# A helical minibinder against the exosome subunit CSL4

The surface this binder covers is a patch of strands and loops near the C-terminal end of CSL4, an exosome complex component from land plants. It is largely nonpolar, with valines, prolines, an isoleucine and a tryptophan among a few polar groups. The 83-residue binder lays its first and third helices across it.

Target sequence: MAMEVAEEEEGKEVMVTPGEVLGKASNLIPGKGAYVAPHNNTVYASLSGRRTLIPPPSPDSPDQRPTVEVTGHKAHGAVPEPGSIVIARITKVMARMASADIMCVGPKSVREKFTGTIRQQDVRATEIDKVDMHLSFRPGDIVRALVLSLGDARAYYLSTAKNELGVVSADSIAGATMVPISWTEMQCPLTGQIEQRKVAKVGG

Starting binder: SSDEDMAEFRRLIQEIVRLMQRMVRRAEAGDDAGEAEDEAEFRRLVERLVRIDKARAKPILRRVLAFMGSPLDDEMRFVDSLQ

A model of the two together, with the target as the first chain:
């Protein structure tokens, strides 16, 4: 079952999303839109789009593995990859994790829905067992985060465990945008009240 | 009006914080271009902010400047000197 090449008889295109398994590197050469994870020798999609297989260029080629490519339409927006810096909005905060909608990859907006998860261990670099998720993030907060991996199937794992990562914008309970006053605190400019957050460093 | 003043206060403080962030990034990069313009803009914005509500503005600005650190020591001294 190595391939679901598009079934050309009124067939549907084989469409994939980033992080989807394309096959094993023993059987496939990763081309455009694909990469090999060295720890499990598995080829993954790095782009959303159509999966295609390209046969070896000749029967004399020393490598007879087909090349797998993922090609999208030209209008694809930014796609998060491991190592990307993203801007995300926190949607839900739970005891050991927070969910977020990814809005930007670097300077570019996304055009598809991508979600991320910040796990308790990924909030800060030290004392991870003492992280309180509800004192780090609130729903609606805008965070800068690093994409760690393509996680399990449907979510990106995100990290704020660097000083330049964390909350970059948050509204106070009074509805005013807060200002950062320390690594763990933001202040409402209207009421003066201080709320705890995992704050992103401003400079960098 | 008081509502308009508070809306302007909120807008100004965000502009000042964004300017502080730019000044820190430039200082850490060793980039002196635009330093005089940034400093002049900082003073203009802070003066507008304190005209609205100095009692609220000064403590908030001092806390933000303290967090941003030594690249903005001159700006902290300016804020401390406000009457």
């Amino acid at each position: 079952m190595a391939m679901e090449v598009a079934e050309e008889e009124e067939g549907k295109e084989v469409m994939v999303t980033p992080g989807e398994v394309l096959g094993k590197a023993s059987n496939l050469i990763p081309g455009k839109g694909a990469y090999v994870a060295p720890h499990n020798n598995t080829v993954y999609a790095s782009l959303s789009g159509r999966r295609t297989l390209i046969p070896p260029p000749s029967p004399d080629s020393p490598d007879q593995r087909p090349t797998v490519e993922v090609t999208g339409h030209k209008a694809h927006g930014a796609v998060p990859e491991p190592g990307s810096i993203v801007i995300a909005r926190i949607t839900k905060v739970m005891a050991r994790m927070a969910s977020a909608d990814i809005m930007c990859v670097g300077p570019k907006s996304v055009r598809e829905k991508f979600t991320g998860t910040i796990r308790q261990q990924d909030v800060r670099a030290t004392e991870i067992d003492k992280v309180d998720m509800h004192l780090s993030f609130r729903p609606g907060d805008i965070v800068r985060a690093l994409v760690l991996s393509l996680g399990d199937a449907r979510a990106y794992y995100l990290s704020t465990a660097k000083n330049e990562l964390g909350v970059v914008s948050a509204d106070s309970i009074a509805g005013a945008t807060m200002v950062p006053i320390s690594w763990t605190e933001m202040q409402c400019p209207l009421t003066g009240q201080i709320e705890q957050r995992k704050v992103a460093k401003v400079g960098g | 009006s008081s509502d308009e003043d508070m809306a302007e206060f909120r807008r100004l403080i965000q502009e000042i914080v964004r300017l502080m962030q730019r000044m820190v990034r430039r200082a850490e990069a060793g980039d002196d271009a635009g330093e005089a313009e940034d400093e002049a803009e900082f003073r203009r914005l802070v003066e507008r902010l304190v005209r609205i509500d100095k009692a609220r503005a000064k403590p908030i600005l001092r806390r933000v400047l303290a967090f941003m650190g030594s690249p903005l020591d001159d700006e902290m001294r300016f804020v401390d000197s406000l009457q």

All structures here, and all judgments of stronger or weaker binding, are computed rather than measured. Each candidate is made from the best design so far and compared with it, and only replacements that improve the prediction carry forward.

## The faces of helices 1 and 3

The binder's Phe67, on helix 3, rests against the target's Pro180, Ile181, Ser182, Trp183 and Val199. What would you expect from Phe67→Val? Expect much weaker binding. The candidate has no reliable placement on the target, probably because valine is too short to cover the patch that the ring spans.

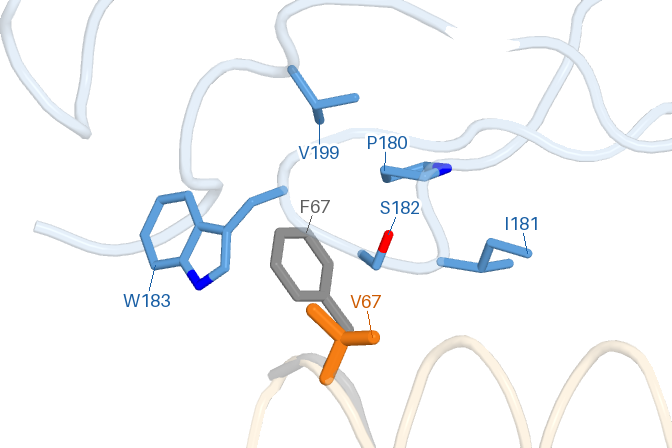
Phe67→Val overlaid on the earlier pose, with the old side chain gray, the new one orange, and target residues including Ile181 and Trp183 blue. These views use one predicted model apiece and draw its polar contacts as dashes; the text goes by what most predictions agree on, which may be fewer bonds.

The binder's Phe9 touches target Pro189, while its Arg63 lies against target Ile181 and Gln187, hydrogen-bonding to the latter. Is Phe9→Tyr/Arg63→Leu affinity-enhancing, affinity-reducing or neutral? It is predicted to be strongly affinity-reducing, with no dependable bound arrangement. Leucine cannot supply that hydrogen bond, but this pair alone cannot tell us which replacement is responsible.

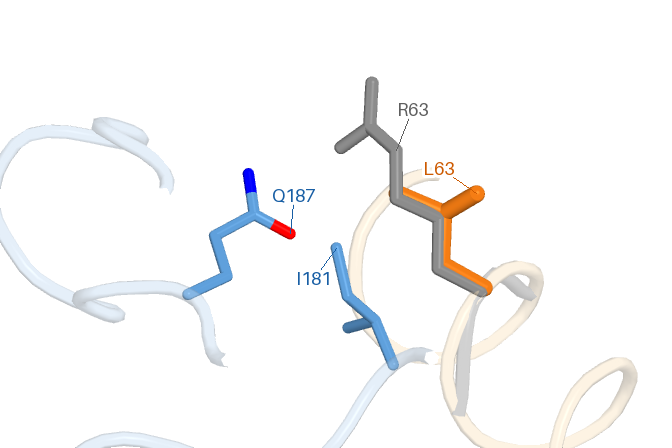
Arg63→Leu overlaid on the earlier pose, beside target Ile181 and Gln187.

On helix 1, Arg10 hydrogen-bonds to the target backbone at Gly175 and touches Ala176 and Leu190. Does Arg10→Glu raise, lower or preserve binding? It raises predicted binding, and Glu10 carries forward. The glutamate keeps only the contact with target Ala176, so the contacts do not explain the gain.

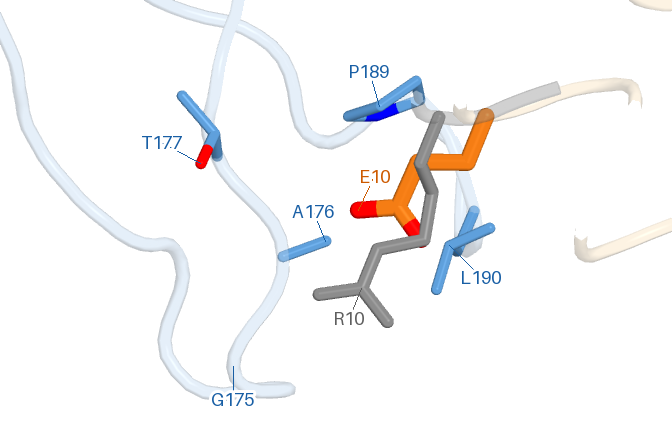
Arg10→Glu near target Gly175, Ala176, Thr177 and Leu190.

The binder's Ile13 sits against target Pro189, while its Met68 has no lasting contact with the target. Is Ile13→Ala/Met68→Tyr an improvement? No, the prediction is a large regression, with the binder's placement uncertain. Alanine may leave the proline poorly covered, although the two effects are not separated here.

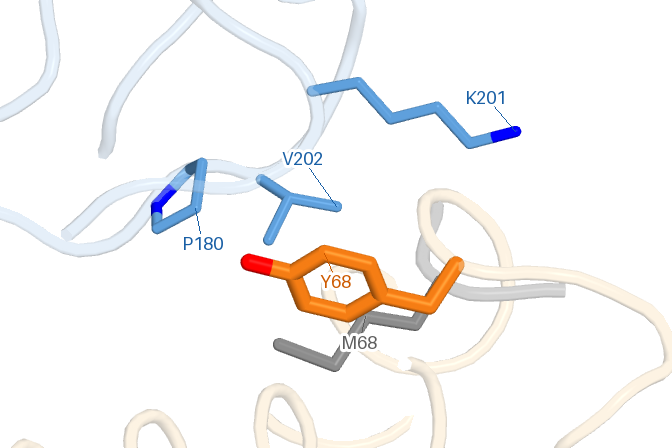
Met68→Tyr near target Pro180, Lys201 and Val202.

Ile13 and Ile60 meet target Pro189 from different binder helices. Does Ile13→Leu/Ile60→Glu improve binding, or is it a liability? It is a serious predicted liability, and no convincing complex forms. A charge beside the nonpolar proline is plausibly costly, but leucine's different branching could also matter.

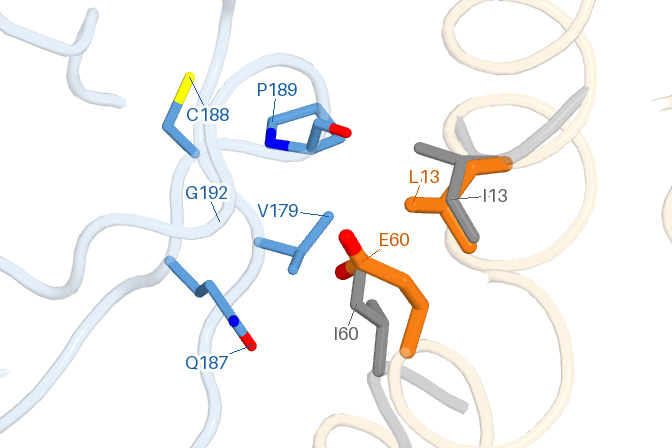
Ile13→Leu/Ile60→Glu overlaid on the earlier pose, near target Val179, Gln187 and Pro189.

The binder's Arg63 still touches target Ile181 and hydrogen-bonds to Gln187. Does Arg63→Leu alone lose affinity? Yes, predicted affinity falls sharply, and the binder has no clear seat. Leucine offers nonpolar contact, but the site seems to need arginine's reach and polar tip too.

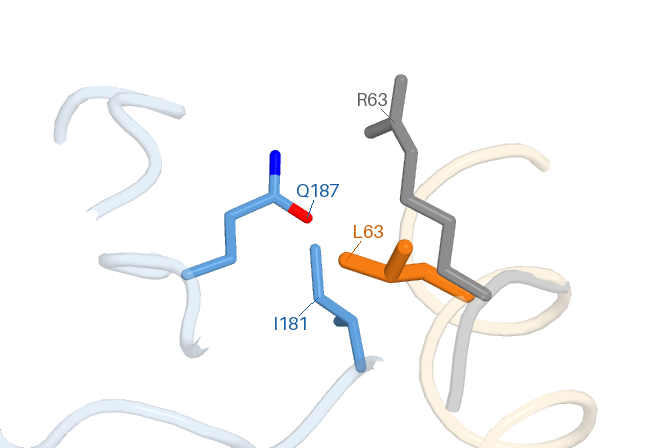
Arg63→Leu alone, overlaid on the earlier pose beside target Ile181 and Gln187.

The binder's Ile60 touches target Pro189, and its Met68 still lacks a steady partner. What would you expect from Ile60→Leu/Met68→Tyr? Expect stronger binding, and both replacements join Glu10 in the best design so far. Leu60 keeps target Pro189 and adds Val179 and Gln187, while Tyr68 reaches target Val202. Broader packing probably helps, though neither replacement can take the credit alone.

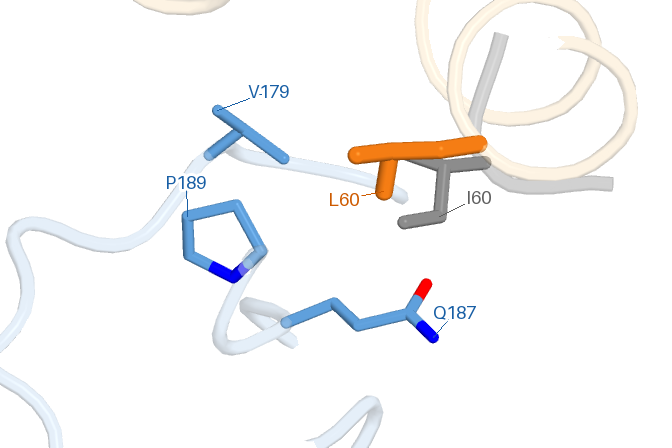
Ile60→Leu with target Val179, Gln187 and Pro189.

## The binder's N-terminus

Asp3, near the start of helix 1, makes no persistent contact with the target. How would you categorise Asp3→Ala: enhancing, reducing or neutral? It is about neutral for computed affinity, so Asp3 stays. Alanine does not engage the target either, which probably explains the indifference.

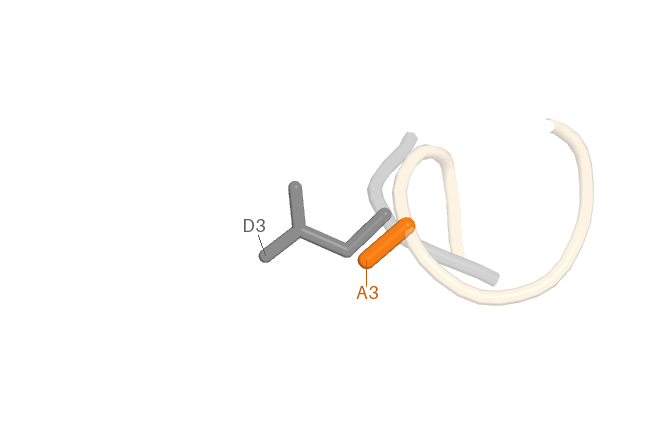
Asp3→Ala, with no target residue close enough to show.

## Around the target's Val179, Ile181 and Pro189

The binder's Val64 nestles against target Val179. Does Val64→Tyr raise, lower or preserve binding? It lowers predicted binding greatly, leaving no trustworthy docking. The likely reason is crowding, since a space suited to valine may not admit an aromatic ring.

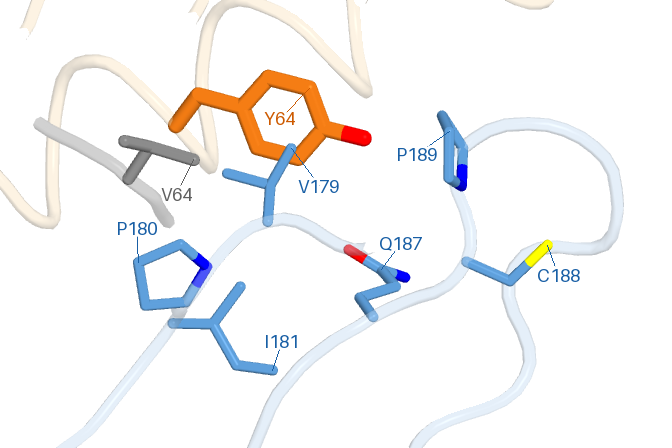
Val64→Tyr among target Val179, Ile181, Gln187 and Pro189.

Along helix 1, Ile13 touches target Pro189 and Arg25 touches target Val202. Does Ile13→Gly/Arg25→Met represent an improvement? No, modelled binding is far worse, and the binder's position is unresolved. Glycine removes a side chain and tends to destabilise helices, which makes it the likelier cause, but Met25 may contribute.

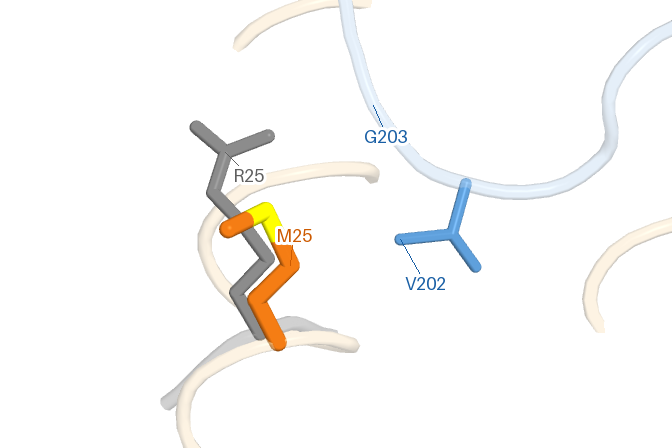
Arg25→Met near target Val202 and Gly203.

The binder's Phe67 now touches target Lys201 as well as its earlier partners. With Glu10, Leu60 and Tyr68 present, does Phe67→Val help, or is it a liability? It remains a severe predicted liability, again without a credible complex. The gains elsewhere apparently cannot make up for losing the ring.

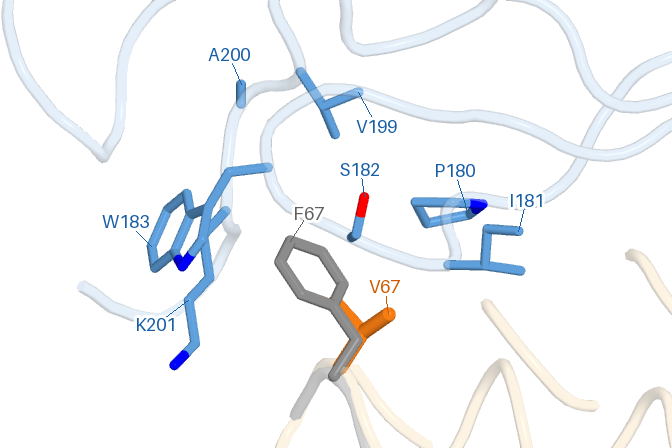
Phe67→Val overlaid on the earlier pose, near target Ile181, Trp183, Val199 and Lys201.

Return to the binder's Arg63, which leans on target Ile181 and hydrogen-bonds to Gln187. Does Arg63→Tyr lose affinity? Yes, the computed loss is large, and no definite binding mode emerges. Tyrosine can hydrogen-bond, but like leucine it lacks arginine's charge and flexible reach, either of which may be what counts.

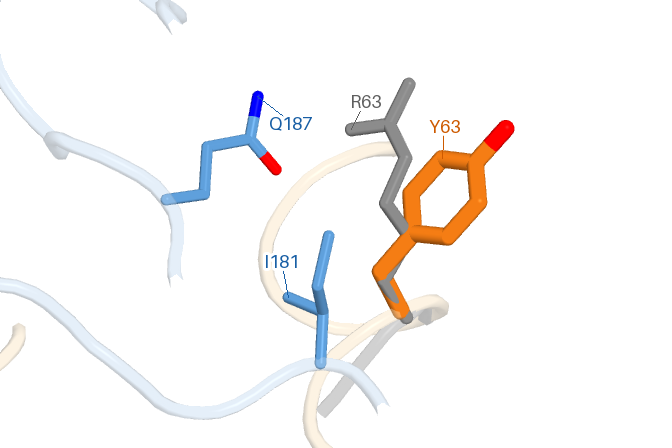
Arg63→Tyr overlaid on the earlier pose, beside target Ile181 and Gln187.

Now take binder Ile13, against target Pro189, together with binder Arg63, at target Ile181 and Gln187. What would you expect from Ile13→Met/Arg63→Tyr? Expect far weaker binding, with no reliable fit. Tyr63 alone is enough to produce such a drop, so we learn little about methionine.

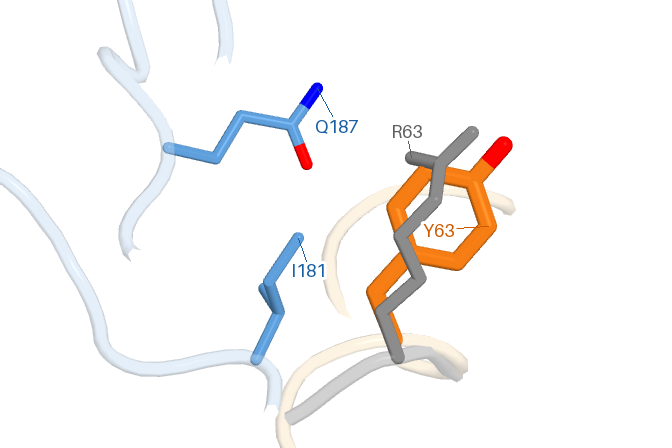
The pair's Arg63→Tyr replacement overlaid on the earlier pose, with target Ile181 and Gln187.

## Along helix 1 and across to helix 3

The binder's Gln21 lies against target Val202. Is Gln21→Phe affinity-enhancing, affinity-reducing or neutral? It is strongly affinity-reducing in the prediction. Yet phenylalanine keeps target Val202 and adds Gly203, so the contacts do not account for the loss. Touching more of the target need not make a better design.

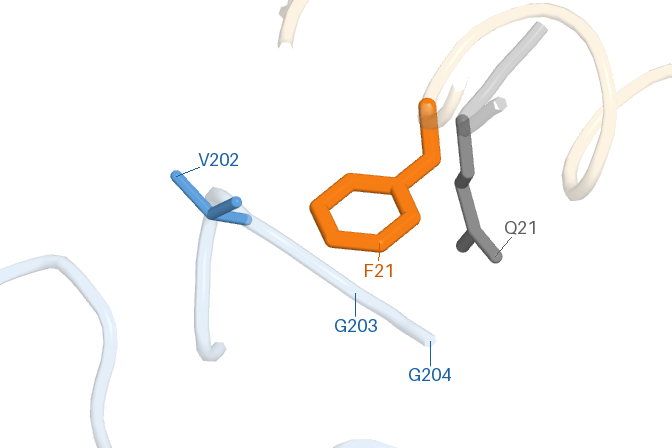
Gln21→Phe beside target Val202, Gly203 and Gly204.

Consider the binder's Ile13 by itself, still resting on target Pro189. Does Ile13→His raise, lower or preserve binding? It lowers predicted binding steeply, and the bound arrangement becomes uncertain. A flat, polar ring is probably a poor substitute for an aliphatic side chain against proline. The paired replacements at this position are consistent with a preference for isoleucine, without proving it.

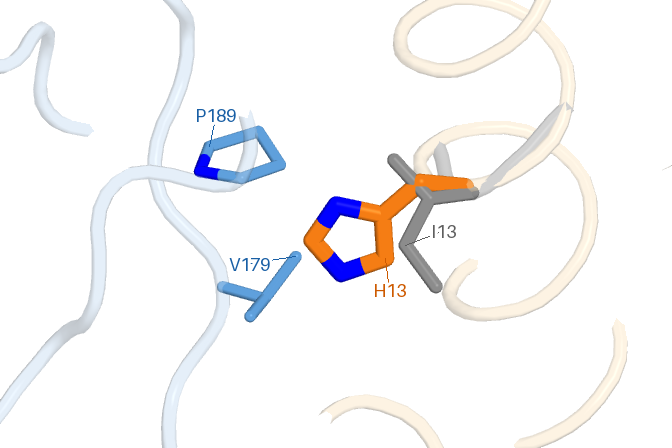
Ile13→His overlaid on the earlier pose, near target Val179 and Pro189.

Lys58, on helix 3, has no stable partner on the target. Is Lys58→Ile an improvement? Yes, predicted binding improves, and Ile58 is kept. Isoleucine makes no steady target contact either, so any explanation is indirect; it might help the binder's own helices fit together.

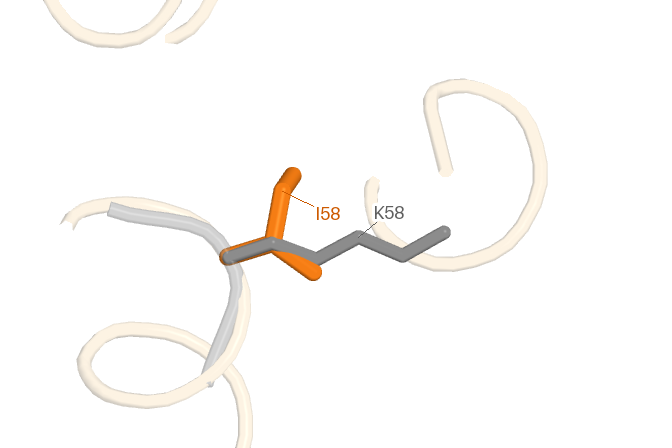
Lys58→Ile, with no target residue near enough to draw.

## The whole interface

The best design overall carries Arg10→Glu/Lys58→Ile/Ile60→Leu/Met68→Tyr. Its predicted binding is far better than that of the starting binder, and its interface is modelled with confidence.

Its sequence: SSDEDMAEFERLIQEIVRLMQRMVRRAEAGDDAGEAEDEAEFRRLVERLVRIDKARAIPLLRRVLAFYGSPLDDEMRFVDSLQ

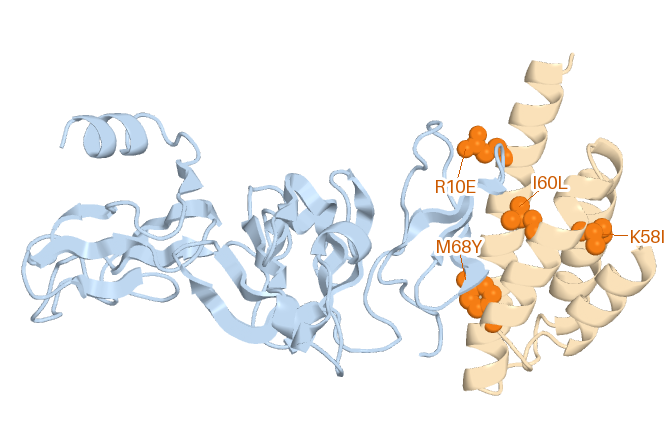
The final complex, with the target pale blue, the binder pale orange and the side chains that differ from the start as orange spheres.

So what does this target want? On helix 3, the predictions favor a broad aromatic side chain, Phe67, over the target patch around Ile181 and Trp183. They favor a compact Val64 against target Val179, and the long, charged Arg63 lying on target Ile181 and hydrogen-bonding to Gln187. Leu60 and Tyr68 are favored as a pair: in the final model, the leucine spans target Val179, Gln187 and Pro189, while the tyrosine now rests on target Lys201.

On helix 1, they favor aliphatic Ile13 against target Pro189, and glutamate over arginine at position 10. In the final model, both Glu10 and Gln14 of the binder hydrogen-bond to the target backbone at Thr177. Outside the contact surface, isoleucine is preferred to lysine at binder position 58.

The predictions argue against shrinking the binder's Phe67, exchanging Arg63 for leucine or tyrosine, putting a polar ring at position 13, or introducing a bulky aromatic at position 21 or 64.